Q: The target is 2-iminobutanoate/2-iminopropanoate deaminase from Pseudomonadota: MEFLNSGKVLPAGLPFSEAVRVGNFLYLSGQMGIVPGSTRLVPGGIREEAKQALMNIRTTLEAHGVTMRDVAKCTIMLADIGEWPVFNEVYKEFFEAPYPARSAFGANGLALGGRVEVECLVVVGAG

The starting design is an 89-residue minibinder: RRFKLVRVAEYDDGRAWWAEFKTDSGYTAFASIYRDPDDPNLFEVYINIYKNDRLVELVKFDYTADGDVEDVLDEILDVIDDLLDELER

Backbone model:
């Protein structure tokens, strides 16, 4: 297993890796709408947090030589499931057909008081 | 100035702002601006700059203004325009 920490998005000193590579699979930590290099959420709620979270994922993938097209599965965690339609509007700006597999659900709160967290699984060299 | 303000939005009853700046050459900068809770003239500024969707620079600074975010936006423009020469090398 290869534990990966590019330093591009997550600040140093957190008790998890941004990604772990196992064979052809890249397991990403969930990403929130933080300003890169900080633990501070961007202002603006679900719309701006979703945009920044997806940009943070894109930055993380790029640092490891893969793209959003290599994403096989996303898990979407929402602080309020009622915000799912707004999240989808933003999500469509970052993915196009064929879409990754996806689960989405409401949670009893997220770290930092955030509105959304997105976790992606990547298959390297899939195509 | 090569960066131009594209949009700014105010949040949290005048305690936070989000702003977007662009050049004609494919740079986009996003600023997250937070008013200090104890000093209404102190602003914390975070900027993430992208070239064609690739993150190329992060900037963080504090700035004191007379409670006017327009002065903060003007300072941001100066900062990111000065950085552009280095980014284009």
């Amino acid at each position: 297993m290869e534990f990966l920490n590019s330093g591009k998005v997550l600040p140093a000193g957190l008790p998890f890796s941004e990604a772990v590579r196992v064979g052809n699979f890249l397991y990403l930590s969930g990403q929130m709408g933080i300003v890169p290099g900080s633990t501070r959420l961007v202002p603006g709620g679900i719309r701006e947090e979703a945009k920044q979270a997806l940009m943070n994922i894109r930055t993380t993938l790029e640092a490891h030589g893969v793209t959003m097209r290599d994403v096989a599965k996303c898990t979407i965690m929402l602080a309020d499931i009622g915000e799912w339609p707004v999240f989808n509007e933003v999500y469509k700006e970052f993915f196009e057909a064929p879409y990754p597999a996806r689960s989405a659900f409401g949670a009893n709160g997220l770290a930092l008081g955030g509105r959304v967290e997105v976790e992606c699984l990547v298959v390297v060299g899939a195509g | 100035r090569r960066f131009k303000l594209v949009r700014v939005a105010e949040y949290d009853d005048g305690r936070a702002w989000w702003a977007e700046f662009k050049t004609d050459s494919g740079y986009t900068a996003f600023a997250s601006i937070y008013r200090d809770p104890d000093d209404p003239n102190l602003f914390e500024v975070y900027i993430n700059i992208y070239k064609n969707d690739r993150l190329v620079e992060l900037v963080k600074f504090d700035y004191t203004a007379d409670g006017d975010v327009e002065d903060v936006l003007d300072e941001i423009l100066d900062v990111i325009d000065d950085l552009l020469d280095e980014l284009e090398r």

Where do they meet?

A: The binder's sheet covers a target loop running from Val35 to Gly44 and the neighboring helix, including Glu48, Gln52, Met55 and Arg58. All structures and outcomes here are model predictions, and real binding may differ.

Q: What do Y11D and Y34S do?

A: Together they are predicted to be strongly deleterious. Tyr11 packs on the target's Pro43 and Gly44, while Tyr34 lies against its Arg40 and Pro43 and hydrogen-bonds to its Leu41 backbone. The smaller replacements lose nearly all of this, and the binder shifts.

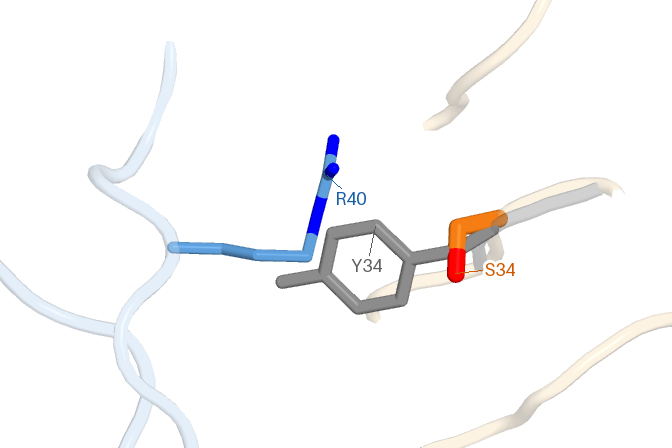
Y34S near target Arg40, with the old binder laid onto the new pose (old side chain gray, new orange, target blue). The close-ups each come from a single predicted structure, whose polar contacts are dashed; the discussion ignores those that don't recur across predictions.

Q: And E44D with L55Q?

A: The prediction is strongly deleterious. Asp44 keeps the salt bridge to target Arg40, but Gln55 abandons the target's Pro36 and hydrogen-bonds to its Lys8 backbone. The pose moves, perhaps because a nonpolar contact is lost.

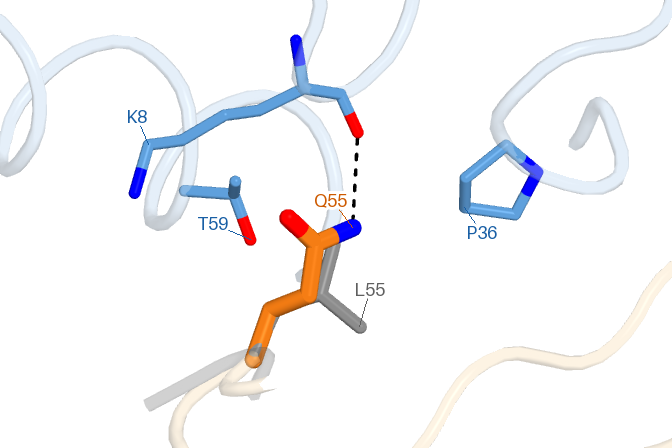
L55Q with target Lys8, Pro36 and Thr59.

Q: How about Y34D and L55T?

A: This design is also predicted to be highly deleterious, with no reliable placement on the target. Both edits put short polar groups where larger side chains cover target prolines.

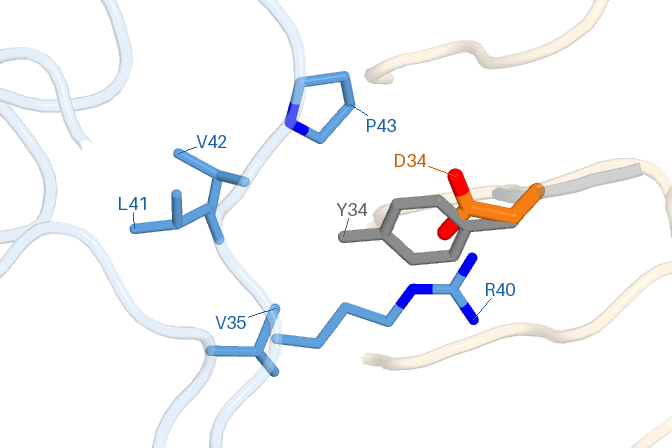
Y34D near target Arg40 to Pro43, laid onto the earlier pose.

Q: What about Y11N, Y34Q and E44Q?

A: A strongly deleterious effect is expected, and the binding mode becomes uncertain. The amides remove two rings from the target's Pro43 and the charge that pairs with its Arg40.

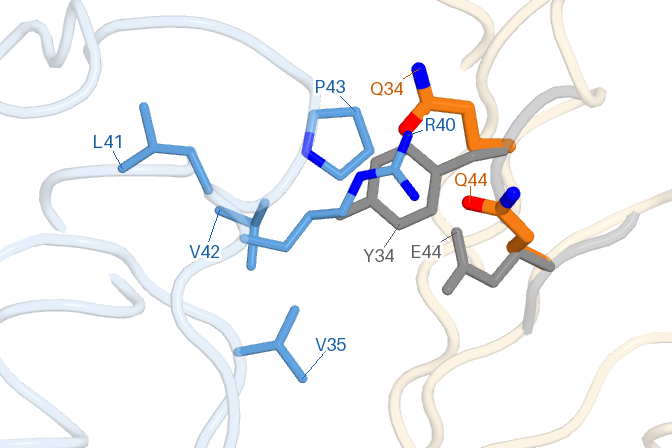
Y34Q and E44Q near target Arg40 and Pro43, laid onto the earlier pose.

Q: How do S32I and R54K fare?

A: They are predicted to be severely deleterious, leaving no dependable pose. Arg54 only grazes target Glu62, whereas Ser32 sits against target Pro43, so crowding by the branched isoleucine seems the likelier cause.

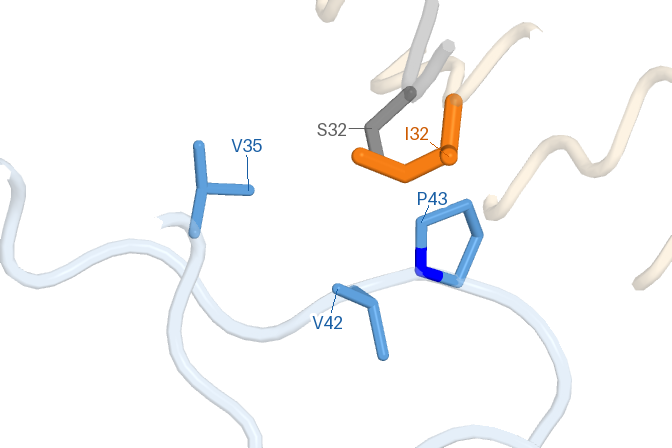
S32I with target Val35, Val42 and Pro43.

Q: What of W18Y, S25E and S32A?

A: These are predicted to be beneficial, giving the best design so far. Trp18 packs on the target's Glu48; Tyr18 also reaches its Val42 and Pro43 and hydrogen-bonds to its Gln52, although binder Asn48 loses its own bond to Gln52. Ala32 stays on target Pro43, and position 25 makes no lasting contact. The slimmer ring may fit better, but no edit is isolated.

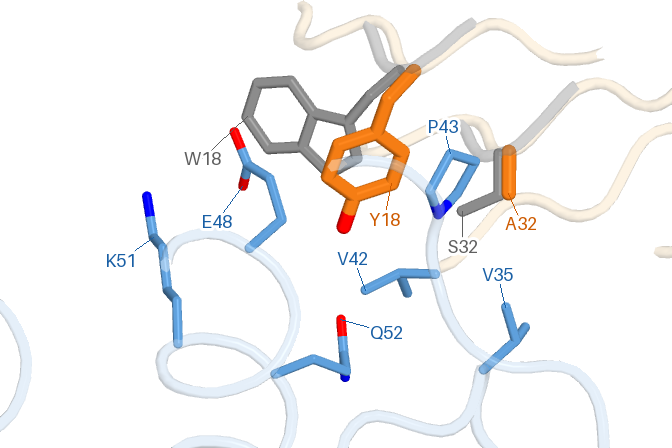
W18Y and S32A with target Val42, Pro43, Glu48 and Gln52.

Q: Building on that, A16Q and N48M?

A: The pair is predicted to be beneficial and joins the best design so far. Gln16 touches target Pro43, as alanine does. Asn48 packs only on the target's Pro36, while Met48 adds its Val35 and Gln52, plausibly filling a partly nonpolar gap. The gain comes despite Tyr18 losing its hydrogen bond and Phe30 leaving target Lys51.

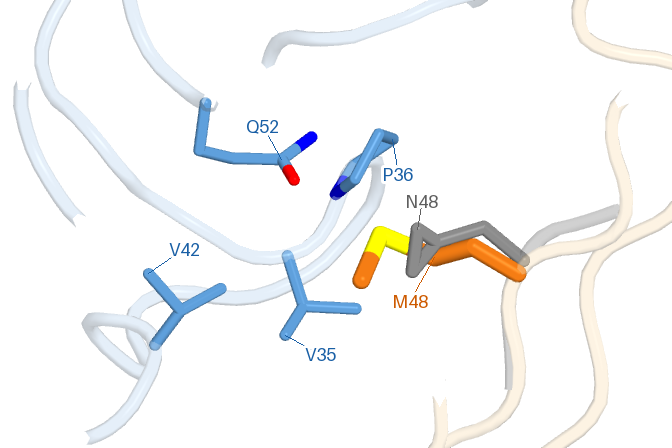
N48M with target Val35, Pro36, Val42 and Gln52.

Q: With those five edits kept, what do Y34L, Y50K and D53E do?

A: They are predicted to be strongly deleterious, and the binder finds no convincing position. Besides the ring at 34, the design gives up Tyr50, which hydrogen-bonds to the target's Gln52 and covers its Met55. Asp53, against target Arg58, is lengthened too, so the cause is unclear.

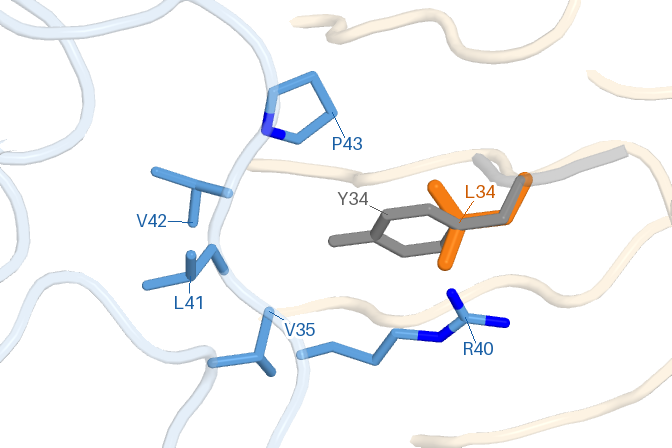
Y34L near target Arg40 to Pro43, laid onto the earlier pose.

Q: And Q16W with Y34I?

A: A large deleterious effect is predicted. Trp16 adds target Arg40 to its Pro43 contact, but Ile34 hardly reaches Arg40, and Ala32 loses Pro43. A ring at 16 apparently cannot replace the one at 34.

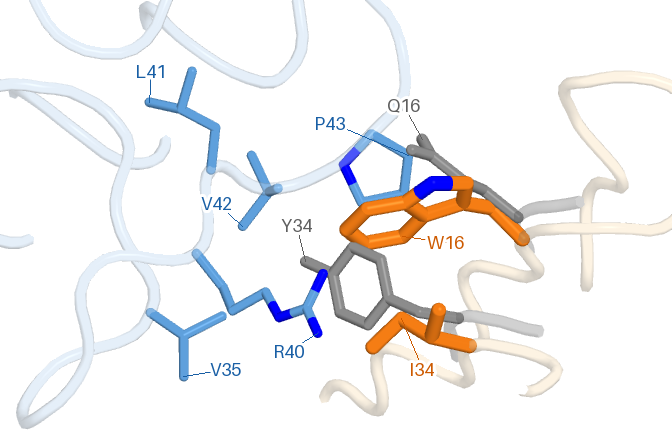
Y34I and Q16W with target Arg40 to Pro43.

Q: What happens with R7A and Y11L?

A: The design is predicted to be deleterious, though less severely. Leu11 still covers the target's Pro43 and Gly44. Ala7 loses Arg7's salt bridge to target Glu48, which may matter more than escaping the like charge of target Lys51.

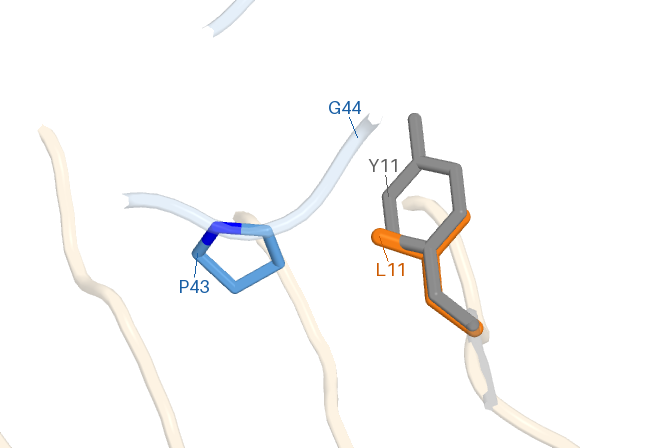
Y11L with target Pro43 and Gly44.

Q: How about A32G and E44L?

A: These come out neutral in the prediction and are not kept. Gly32 only brushes target Pro43, and Leu44 gives up the salt bridge to target Arg40, suggesting that this charge pair is dispensable.

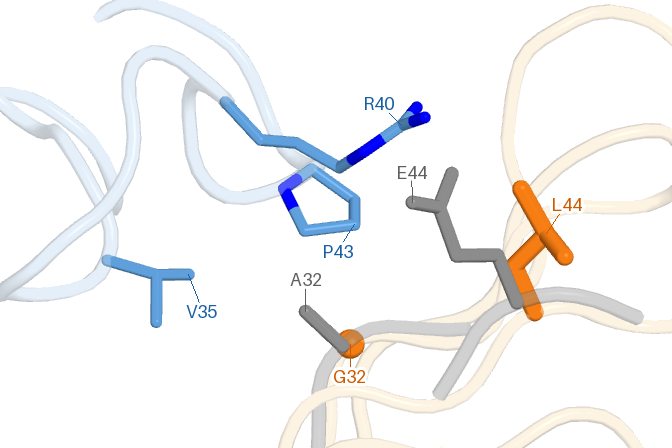
A32G and E44L with target Val35, Arg40 and Pro43.

Q: What about E44A, Y46I and Y50F?

A: The combination is predicted to be highly deleterious, without a trustworthy pose. Since the salt bridge at 44 seems expendable, suspicion falls on losing Tyr46, which spans the target's Val35, Ser38 and Arg40, or the Tyr50 hydroxyl that bonds to its Gln52.

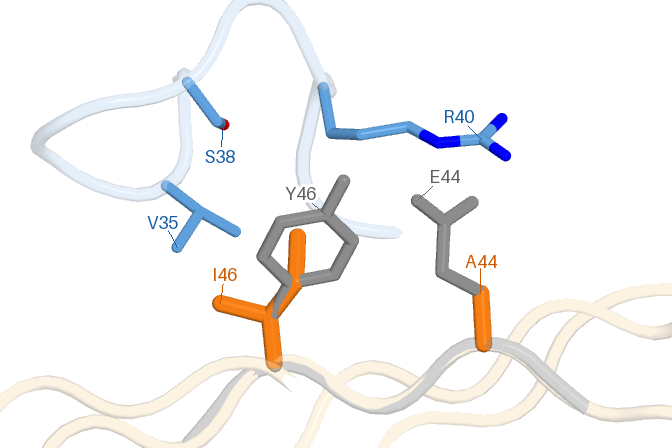
Y46I and E44A near target Val35, Ser38 and Arg40, laid onto the earlier pose.

Q: And Y18F with A32K?

A: Strongly deleterious is the prediction, and the placement is unresolved. Phe18 retains a ring for the target's Val42 and Pro43, so a long, charged lysine in Ala32's small space is the more probable cause.

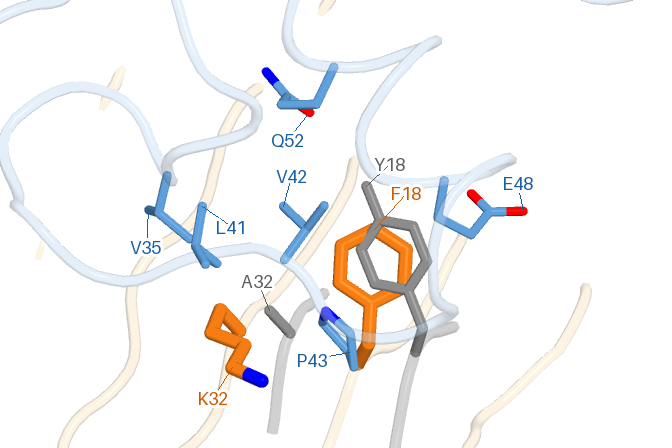
Y18F and A32K with target Val42, Pro43 and Glu48.

Q: What do A32P and Y34F do?

A: They are predicted to be neutral, so the best design so far stands. Compact Pro32 still meets target Pro43. Phe34 loses the hydrogen bond to target Leu41 but keeps the packing on Arg40 and Pro43, implying that the ring matters more than the hydroxyl.

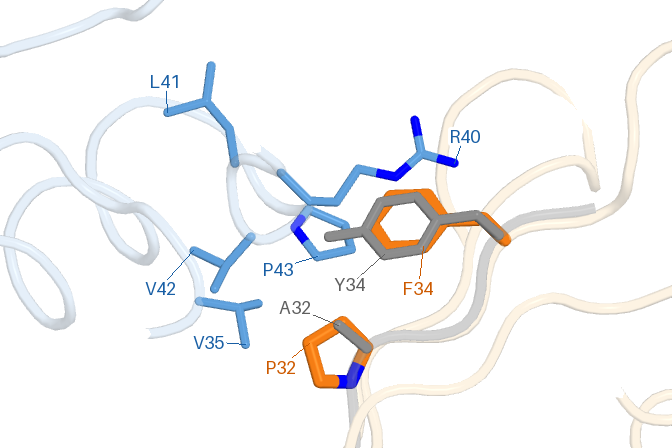
Y34F and A32P with target Val35 and Arg40 to Pro43.

Q: How do D53G and L58V fare?

A: Their predicted effect is neutral, and neither is carried forward. Gly53 stops packing on target Arg58 but keeps the backbone hydrogen bond, which needs no side chain. Val58 touches target Pro36 as leucine does, and binder Arg54 gains a salt bridge to target Glu62.

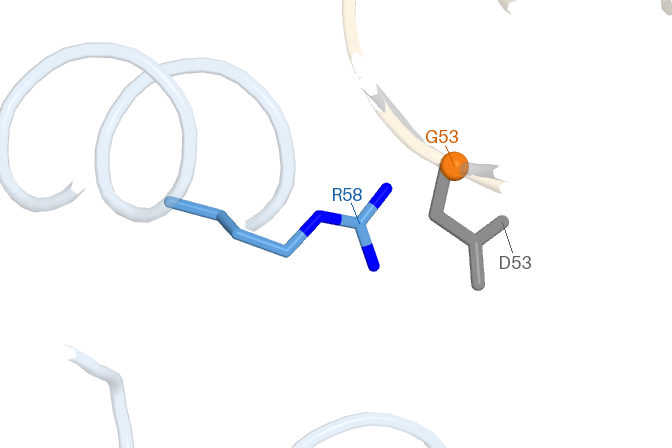
D53G with target Arg58.

Q: What of Y46M and Y50V?

A: The pair is predicted to be severely deleterious, and no pose is well supported. Both replacements are hydrophobic, but they probably cannot match the tyrosines' broad cover of the target's loop and Met55, and valine cannot bond to its Gln52.

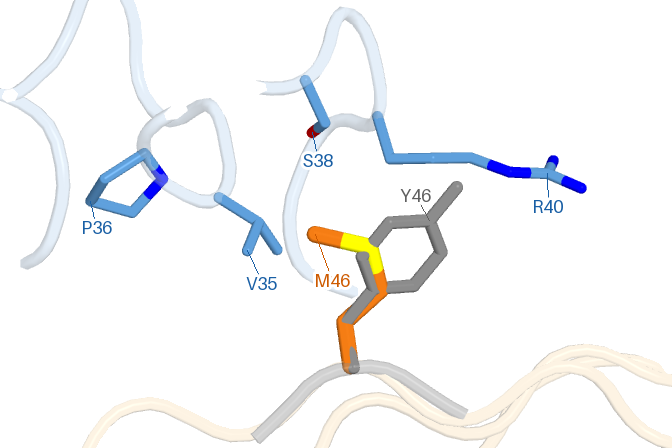
Y46M near target Val35, Ser38 and Arg40, laid onto the earlier pose.

Q: And Y18E, A32N and Y46W?

A: These are expected to be strongly deleterious. Glu18 trades ring packing for a negative charge near target Glu48, and Arg7 loses its salt bridge there. Asn32 still touches the target's Pro43, while Trp46 keeps its Val35 and Ser38 but loses Arg40. Repulsion plausibly contributes.

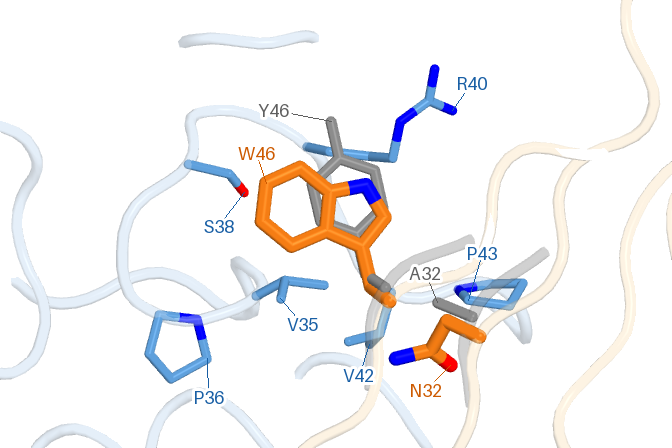
Y46W and A32N with target Val35, Ser38, Arg40 and Pro43.

Q: Which design is best overall?

A: The one carrying A16Q, W18Y, S25E, S32A and N48M, predicted to be far better than the start, with a confidently modelled interface: RRFKLVRVAEYDDGRQWYAEFKTDEGYTAFAAIYRDPDDPNLFEVYIMIYKNDRLVELVKFDYTADGDVEDVLDEILDVIDDLLDELER

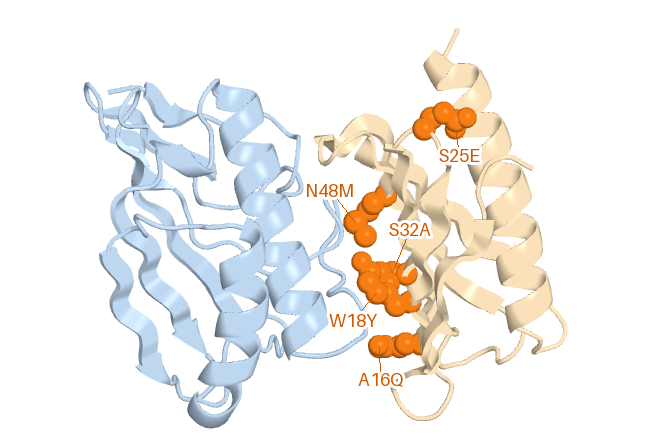
The final complex, target pale blue and binder pale orange, with side chains that differ from the start as orange spheres.

Q: What does this target want from a binder?

A: The edits come in groups, so individual roles are inferred, but the predictions favor broad packing around the target's loop. On the binder, that means an aromatic ring at 34, tyrosine or phenylalanine, against target Arg40 and Pro43, with Tyr11 and Tyr18 nearby and a compact residue at 32. Methionine at 48 and nonpolar residues at 55 and 58 suit the patch around target Pro36. Tyr46 on the loop, Tyr50 on the helix and Arg7 opposite target Glu48 appear worth keeping, while the side chains at 44 and 53 look adaptable.

The predictions disfavor nonaromatic residues at 34, larger side chains at 32, polar ones at 55, replacing Tyr46 or Tyr50, and a negative charge facing the target's Glu48.